# Editing a nanobody against an archaeal glutaredoxin

The target was glutaredoxin from Candidatus Woesearchaeota.

Target sequence: MTLITLYTTKGCTKCPAAKKLCREVAEETGSGYEEVDLEEHMIEALQRQIASAPTIVINREVAFRSVVPTKQELMSKIKELSR

Starting nanobody, numbered sequentially along the chain: DVQLVESGGGLVQAGGSLRLSCAASGFTFSSTNMYWGRQAPGKGREWVSGILALSGKTAYASSVKGRFTISRDNAKNTLYLQMNNLKPEDTALYYCVKFTWDADESRNAGAPPFYWGQGTQVTVSS

In silico complex, binder last:
């Protein structure tokens, strides 16, 4: 089962679009979905070299940093990383 | 040029206290998130604490929470780490760290996103 993890912060202007995209893709692909507040989980995020938002992690790999990908890019990356 | 110069390390007995300082220059300190990292002998680097510039929000590794306090003085461009109730397992080289500002994209995946200082040694004897 694939898990999509979205790292967000308060005041992140791109994060609403990232949330909508990740939720849609998670539903369409049958993937798990969670959001992580970067400010509340700062040390954990640093351990994964994550210090910006939005950051999309698929399973355990950082797939997109500081960007909202297209739906096609995200779905393609999920297929690649779920093999 | 970015410079991060740590000081305040030394030898201290278990239960003791030390206050580390990091003098920063070459960037706008007051708008930059700052962190402390450490590396114990024979081990990899680990994150200790962080402080966000805008919100002032702080965070700590579970191993130091309640004992260490991160703070900053923007007028002096200085980051601090107050370390209380020190334990032998806190023995490490302590680094001041800044996040490199970026419009980070997948194309930048090869570059390290952090700038680390030279470190200051803390040795806690039992």
């Amino acid at each position: 089962m694939t898990l999509i993890t979205l790292y967000t912060t308060k005041g992140c202007t791109k994060c609403p679009a990232a949330k909508k995209l990740c939720r849609e893709v998670a539903e369409e692909t049958g993937s798990g979905y969670e959001e992580v507040d970067l400010e509340e989980h700062m040390i954990e995020a640093l351990q994964r070299q994550i210090a910006s938002a939005p950051t999309i992690v698929i399973n355990r790999e950082v797939a997109f940093r500081s960007v909202v990908p297209t739906k096609q890019e995200l779905m393609s990356k999920i297929k690649e990383l779920s093999r | 040029d970015v410079q991060l110069v740590e000081s305040g390390g030394g030898l201290v007995q278990a239960g003791g206290s030390l206050r580390l300082s990091c003098a920063a220059s070459g960037f706008t300190f007051s708008s930059t998130n700052m962190y402390w990292g450490r590396q114990a002998p024979g081990k990899g680097r680990e994150w200790v604490s962080g402080i966000l510039a805008l919100s002032g929000k702080t965070a700590y590794a579970s191993s130091v929470k309640g004992r260490f306090t991160i703070s900053r003085d923007n007028a002096k461009n200085t980051l601090y780490l107050q370390m209380n109730n020190l334990k032998p397992e806190d023995t490490a080289l302590y680094y001041c760290v800044k996040f490199t500002w970026d419009a980070d994209e997948s194309r930048n995946a090869g570059a390290p996103p952090f700038y680390w200082g030279q470190g200051t040694q803390v040795t806690v004897s039992s």

All structures and outcomes here came from computation, and none was measured in an assay.

## CDR1 and CDR2 at the target's helical face

We began with Y35R+G50L+K57V+D104M. In the binder, Tyr35 lay against the target's Met42 and Leu46, Gly50 grazed Met42 and Ile43, and Lys57 touched Glu39 and formed a salt bridge with Glu40. Binder Asp104 had no lasting contact. The variant was expected to reduce affinity greatly, and it gave no reliable pose. Putting a charge against greasy side chains and removing a salt bridge could each have contributed.

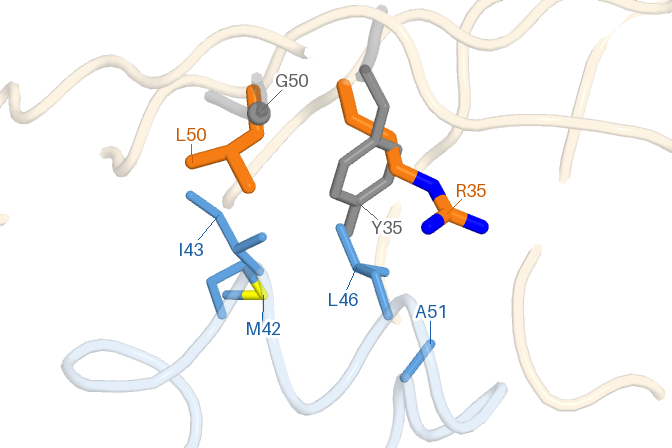
Y35R and G50L near target Met42, Ile43 and Leu46, with old side chains gray, new ones orange and target residues blue. Here and below, any dashes link polar atoms that lie close in one sampled model; the text goes by what most predictions agree on, which may be fewer bonds.

Y35R+I51L replaced the same tyrosine, along with a CDR2 isoleucine that only brushed target Met42. The predicted effect was strongly negative, with the pose again uncertain. Since leucine closely resembles isoleucine, suspicion fell on arginine, whose charge is costly to bury.

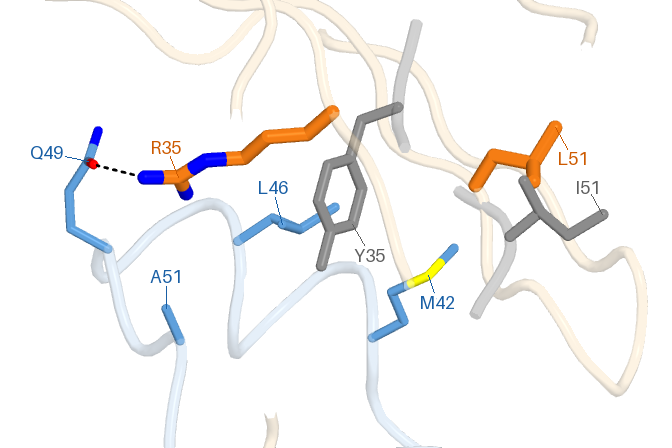
Y35R and I51L near target Met42, Leu46 and Ala51.

Next came Y35F+G50R, at the two binder positions facing target Met42, Ile43 and Leu46. This was computed to be highly unfavorable, and no convincing complex emerged. Phenylalanine removed only a hydroxyl, whereas arginine put a long, charged side chain where there had been none, probably crowding the helix.

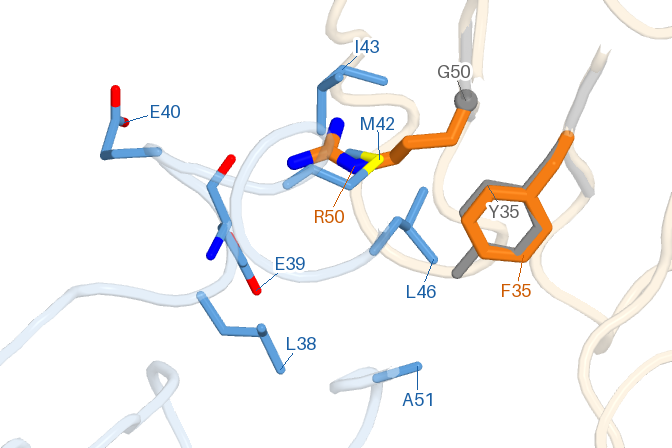
Y35F and G50R, laid onto the earlier pose, near target Met42, Ile43 and Leu46.

Y35N+F99D+D104Y+F114L reached into CDR3 as well. Besides Tyr35 and the noncontacting Asp104, it changed binder Phe99, which rested on target Ala51, and Phe114, which covered Leu46, Gln49 and Ala51. It was expected to reduce affinity sharply, and the binder could not be placed reliably. Three contacting rings had gone at once, plausibly removing much of the nonpolar surface.

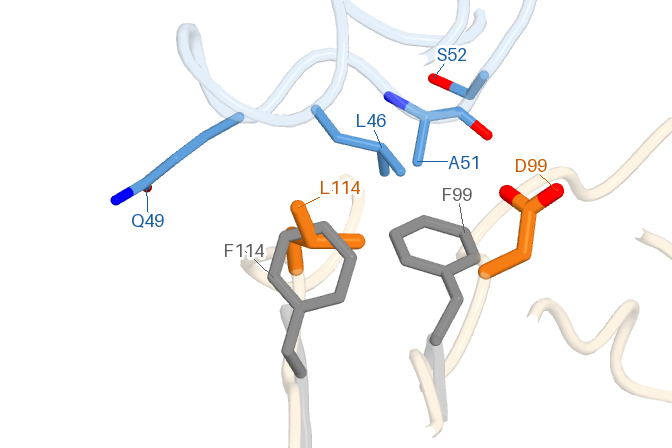
F114L and F99D near target Leu46, Gln49, Ala51 and Ser52.

In I51M+A59L, the binder's Ile51 had skimmed target Met42, while its Ala59 sat against Met42 and Ile43. The predicted effect was negative, and the pose was uncertain. A site already reached by a methyl group may have had no room for leucine.

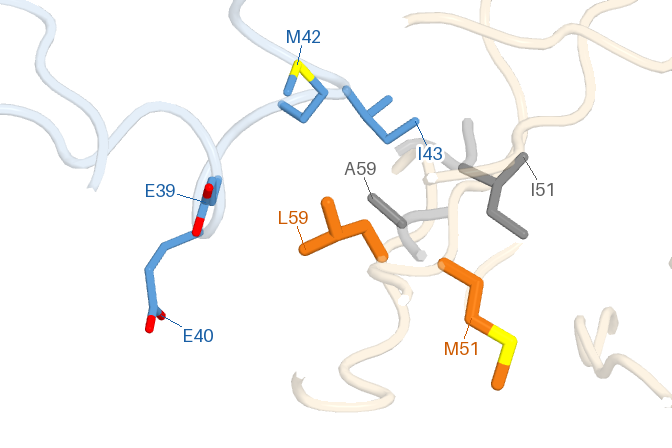
A59L and I51M near target Glu39, Met42 and Ile43.

Y35P+S55T altered the tyrosine over target Met42 and Leu46 and a CDR2 serine at the edge of target Glu39. The pair was computed to be unfavorable and yielded no dependable pose. Proline offers neither an aromatic face nor a backbone NH, so it may have disturbed both packing and local structure.

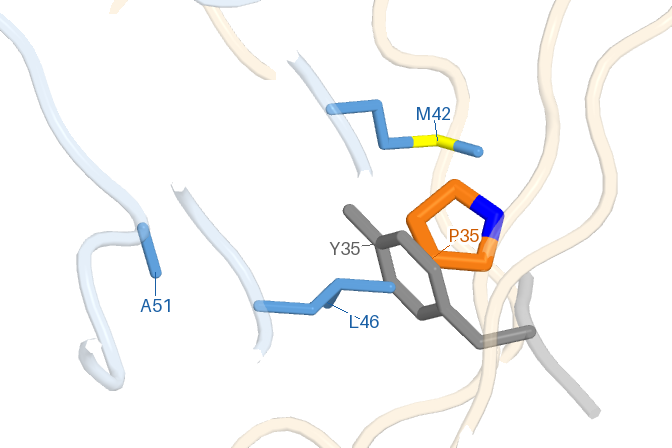
Y35P near target Met42, Leu46 and Ala51.

Then we had L52M+R107Y. Binder Leu52 touched target Glu39 and Met42, and Arg107 in CDR3 had no regular partner. This variant was expected to enhance affinity, and it became the incumbent. Binder Met52 kept both contacts and added target Leu38, while Tyr107 made no lasting contact. Methionine's flexible, unbranched chain may have followed the helix better, although the two edits were not separated.

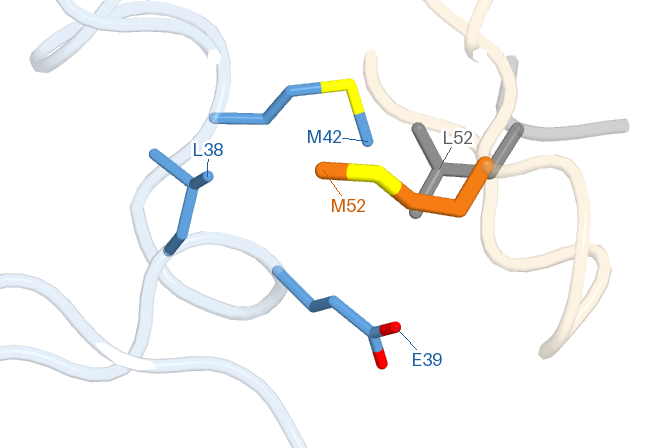
L52M near target Leu38, Glu39 and Met42.

## The helix and the loop around target Ala51

On this new background, Y35F+W101Y changed the ring over target Met42 and Leu46, and binder Trp101, which lay on target Arg65. Predicted affinity was essentially unchanged, so the incumbent stayed. Binder Phe35 touched Leu46 and Ala51, and binder Asn33 gained a hydrogen bond to the target's Ala51 backbone, but Tyr101 lost hold of Arg65. Gains and losses may have cancelled, and the hydroxyl at position 35 appeared dispensable.

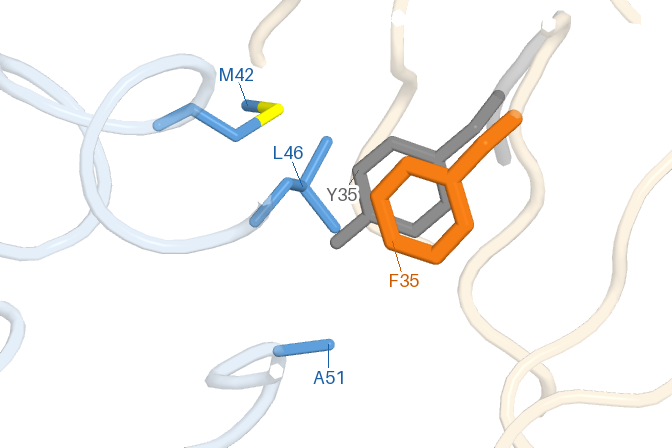
Y35F near target Met42, Leu46 and Ala51.

Y35M+K57R revisited binder Tyr35, along with Lys57, which leaned on target Glu39. It was computed to be very unfavorable, leaving no trustworthy pose. Both edits kept part of the old chemistry, so shape may have mattered: methionine is greasy but lacks a flat ring, and arginine is positive but bulkier than lysine.

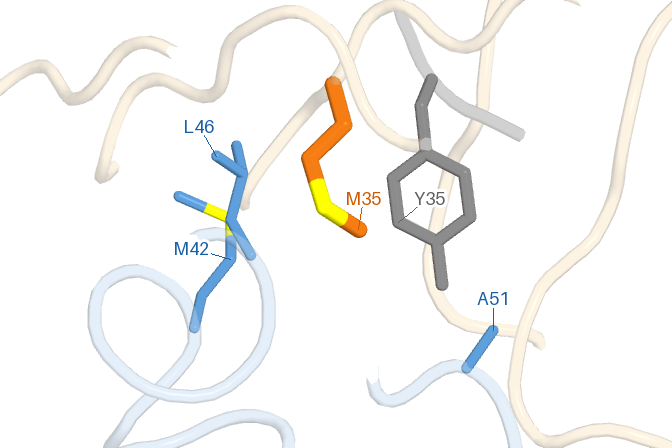
Y35M near target Met42, Leu46 and Ala51.

A59V+F99V put valines in place of binder Ala59, against target Met42 and Ile43, and Phe99, now against target Ala51 and Ser52. A large reduction in affinity was expected, and the pose was unresolved. As with leucine earlier, extra bulk at position 59 may have held the helix away, though the other valine could have shared the blame.

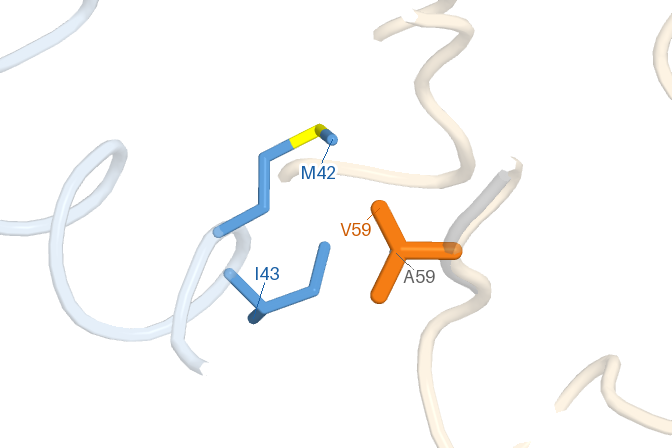
A59V near target Met42 and Ile43.

F99L+D102S changed that same phenylalanine and a CDR3 aspartate with no steady target contact. The predicted effect was neutral, and neither edit was kept. Binder Leu99 still reached target Ala51, Ser102 found no partner, and Trp101 slipped off target Arg65. Position 99 apparently did not need a ring.

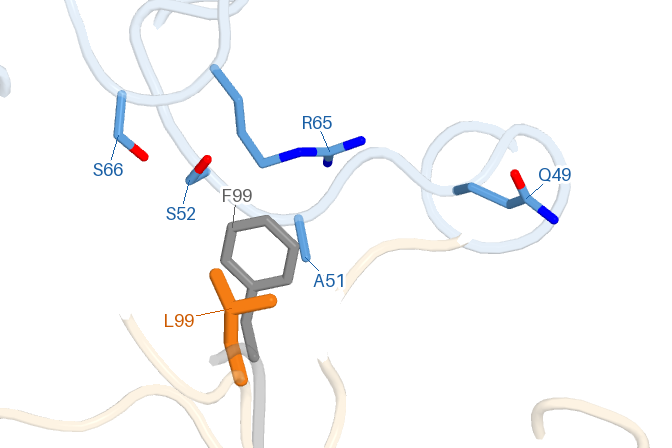
F99L near target Ala51, Ser52 and Arg65.

G50Y+T58A+F99I+F114Y combined two CDR2 positions that brushed target Met42 with the two CDR3 phenylalanines over the target's Ala51 loop. The computation found it highly unfavorable and gave no firm pose. Tyrosine in place of binder Gly50 could have clashed, and the added hydroxyl at 114 may also have fitted poorly.

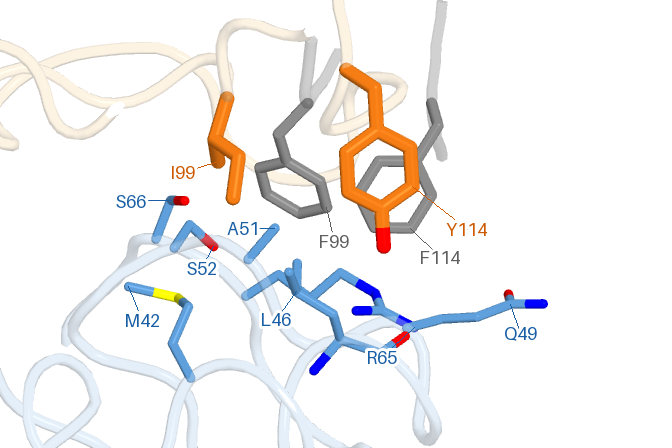
F114Y and F99I near target Leu46, Gln49, Ala51 and Ser52.

## CDR2 beside target Glu39 and Met42

With G50I+K57Y, we returned to the binder's glycine near target Met42 and its lysine on target Glu39. The predicted effect was strongly negative, with no credible pose. Every side chain tried at position 50 had accompanied a large loss, suggesting a tight space. Removing a positive charge beside a glutamate may have added to it.

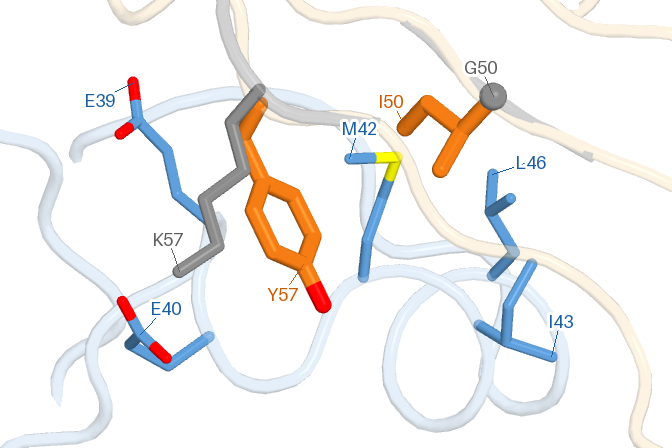
K57Y and G50I, laid onto the earlier pose, near target Glu39, Glu40 and Met42.

S55A+D102S replaced binder Ser55, which in the incumbent made a hydrogen bond to target Glu39, and the noncontacting Asp102. It was expected to reduce affinity. Neither new residue held a contact. Because D102S had already appeared in a neutral variant, the missing hydroxyl at 55 was the likelier cause.

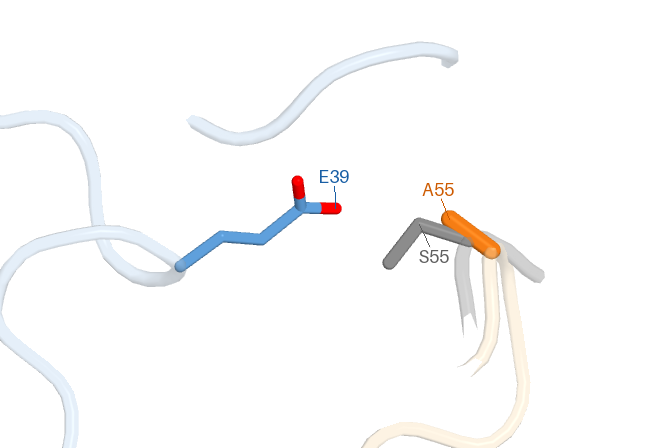
S55A beside target Glu39.

## CDR1 and CDR3 from the helix to target Arg65

Y35I+W101Y changed the binder's rings on target Met42 and Leu46 and on target Arg65. This was computed to be very unfavorable, and the pose became uncertain. The same W101Y had been tolerated alongside Phe35, which pointed to isoleucine: a branched side chain apparently could not stand in for a flat ring.

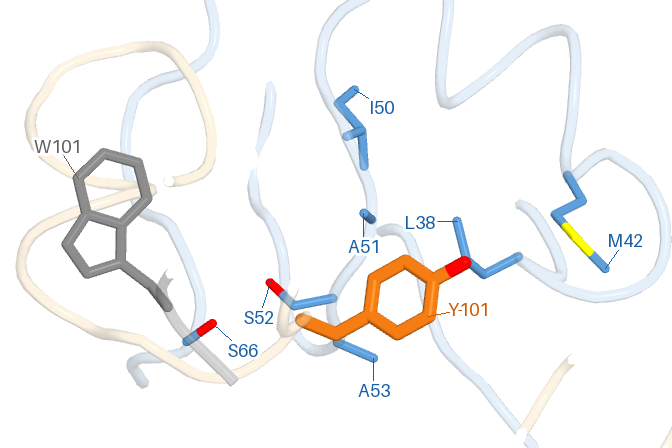
W101Y, laid onto the earlier pose, near target Ala51, Ser52 and Ser66.

Y35F+F99A+W101Y+E105S changed those two rings again, together with binder Phe99, on target Ala51 and Ser52, and Glu105, which had no stable contact. The predicted effect was positive, and all four edits entered the incumbent. Binder Phe35 now spanned target Met42, Leu46 and Ala51, while Ala99 only grazed Ala51 and Ser105 stayed free. Binder Tyr101 lay on Arg65 and Ser66, Tyr107 reached Val67, and Asn33 hydrogen-bonded to the Ala51 backbone. Y35F+W101Y alone had been neutral, so the added pair seemed to matter. Perhaps the smaller residue at 99 let the neighboring rings settle.

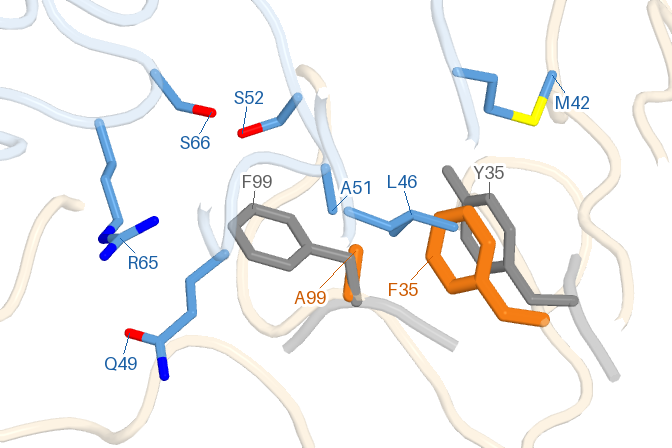
Y35F and F99A near target Met42, Leu46, Ala51 and Ser52.

## CDR3 and the edges of the interface

S55P+F114I replaced the binder's hydrogen-bond partner for target Glu39 and its ring over target Leu46, Gln49 and Ala51. It was expected to reduce affinity severely, and no reliable complex formed. Proline could not supply the hydroxyl, and isoleucine probably covered less of the patch.

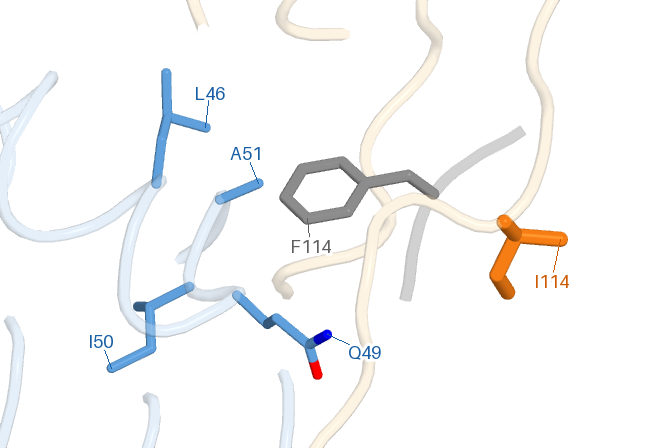
F114I, laid onto the earlier pose, near target Leu46, Gln49 and Ala51.

A103E+A111L changed two CDR3 alanines: Ala103 faintly touched target Lys14, and Ala111 had no regular contact. The variant was computed to be favorable and became the incumbent. Neither new side chain touched the target consistently, so the contacts did not explain the gain.

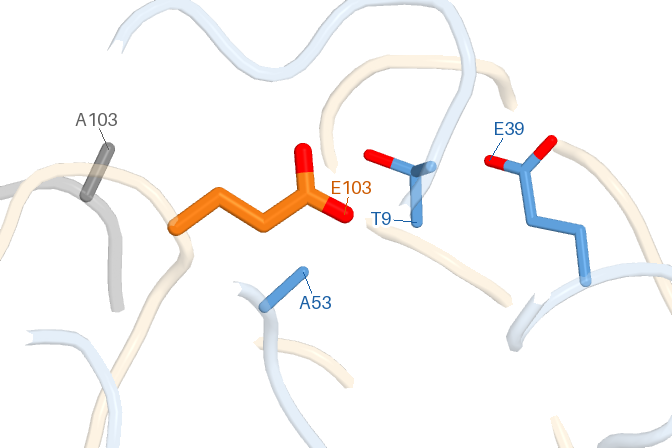
A103E with target Thr9, Glu39 and Ala53.

A99G+F114S trimmed binder Ala99, just within reach of target Ala51, and Phe114, over Leu46, Gln49 and Ala51. The predicted effect was strongly negative. Both positions lost contact, and the pose shifted. Binder Trp47 gained target Gln49 but lost Gln47, Met52 left target Leu38, and Asn33 lost its hydrogen bond. The ring at 114 had probably helped anchor the whole arrangement.

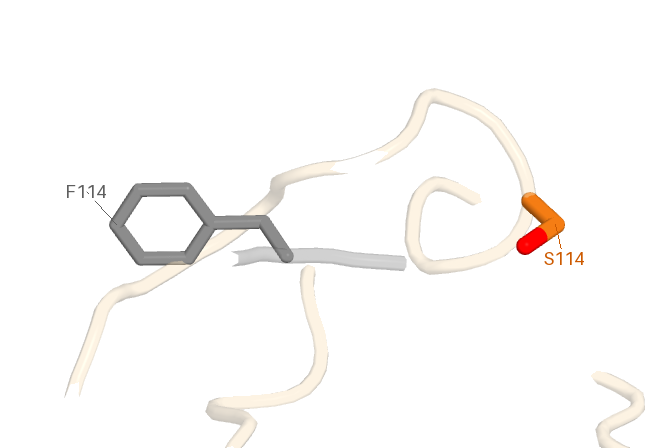
F114S, with the old binder laid onto the new pose and no target residue close enough to draw.

## What this target wants

The best design carried Y35F+L52M+F99A+W101Y+A103E+E105S+R107Y+A111L. It had a confidently modelled interface and was expected to enhance affinity greatly over the start.

Final sequence: DVQLVESGGGLVQAGGSLRLSCAASGFTFSSTNMFWGRQAPGKGREWVSGIMALSGKTAYASSVKGRFTISRDNAKNTLYLQMNNLKPEDTALYYCVKATYDEDSSYNAGLPPFYWGQGTQVTVSS

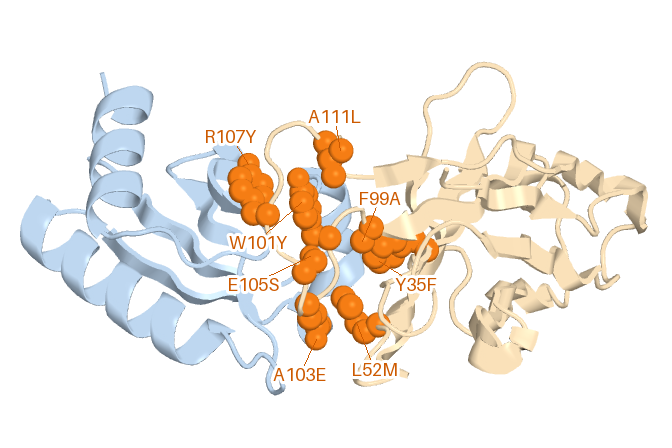
The final complex, with the target pale blue, the binder pale orange and side chains that differ from the start as orange spheres.

The predictions favored aromatic cover for the target's Met42, Leu46 and Ala51: phenylalanine or tyrosine at binder position 35, and phenylalanine at 114. Framework Trp47, never edited, also lay on target Leu46 and hydrogen-bonded to its backbone. Along the helix, the favored binder had small residues at 50 and 59, methionine at 52, and Ser55 and Lys57 facing target Glu39. Beyond the helix, alanine at binder position 99 accompanied Asn33's bond to the Ala51 backbone, with tyrosines at 101 and 107 covering target Arg65 through Val67.

Because the edits came in groups, these preferences were inferences. The predictions argued against nonaromatic residues at binder position 35, added bulk at 50 or 59, and replacing Ser55, Lys57 or Phe114.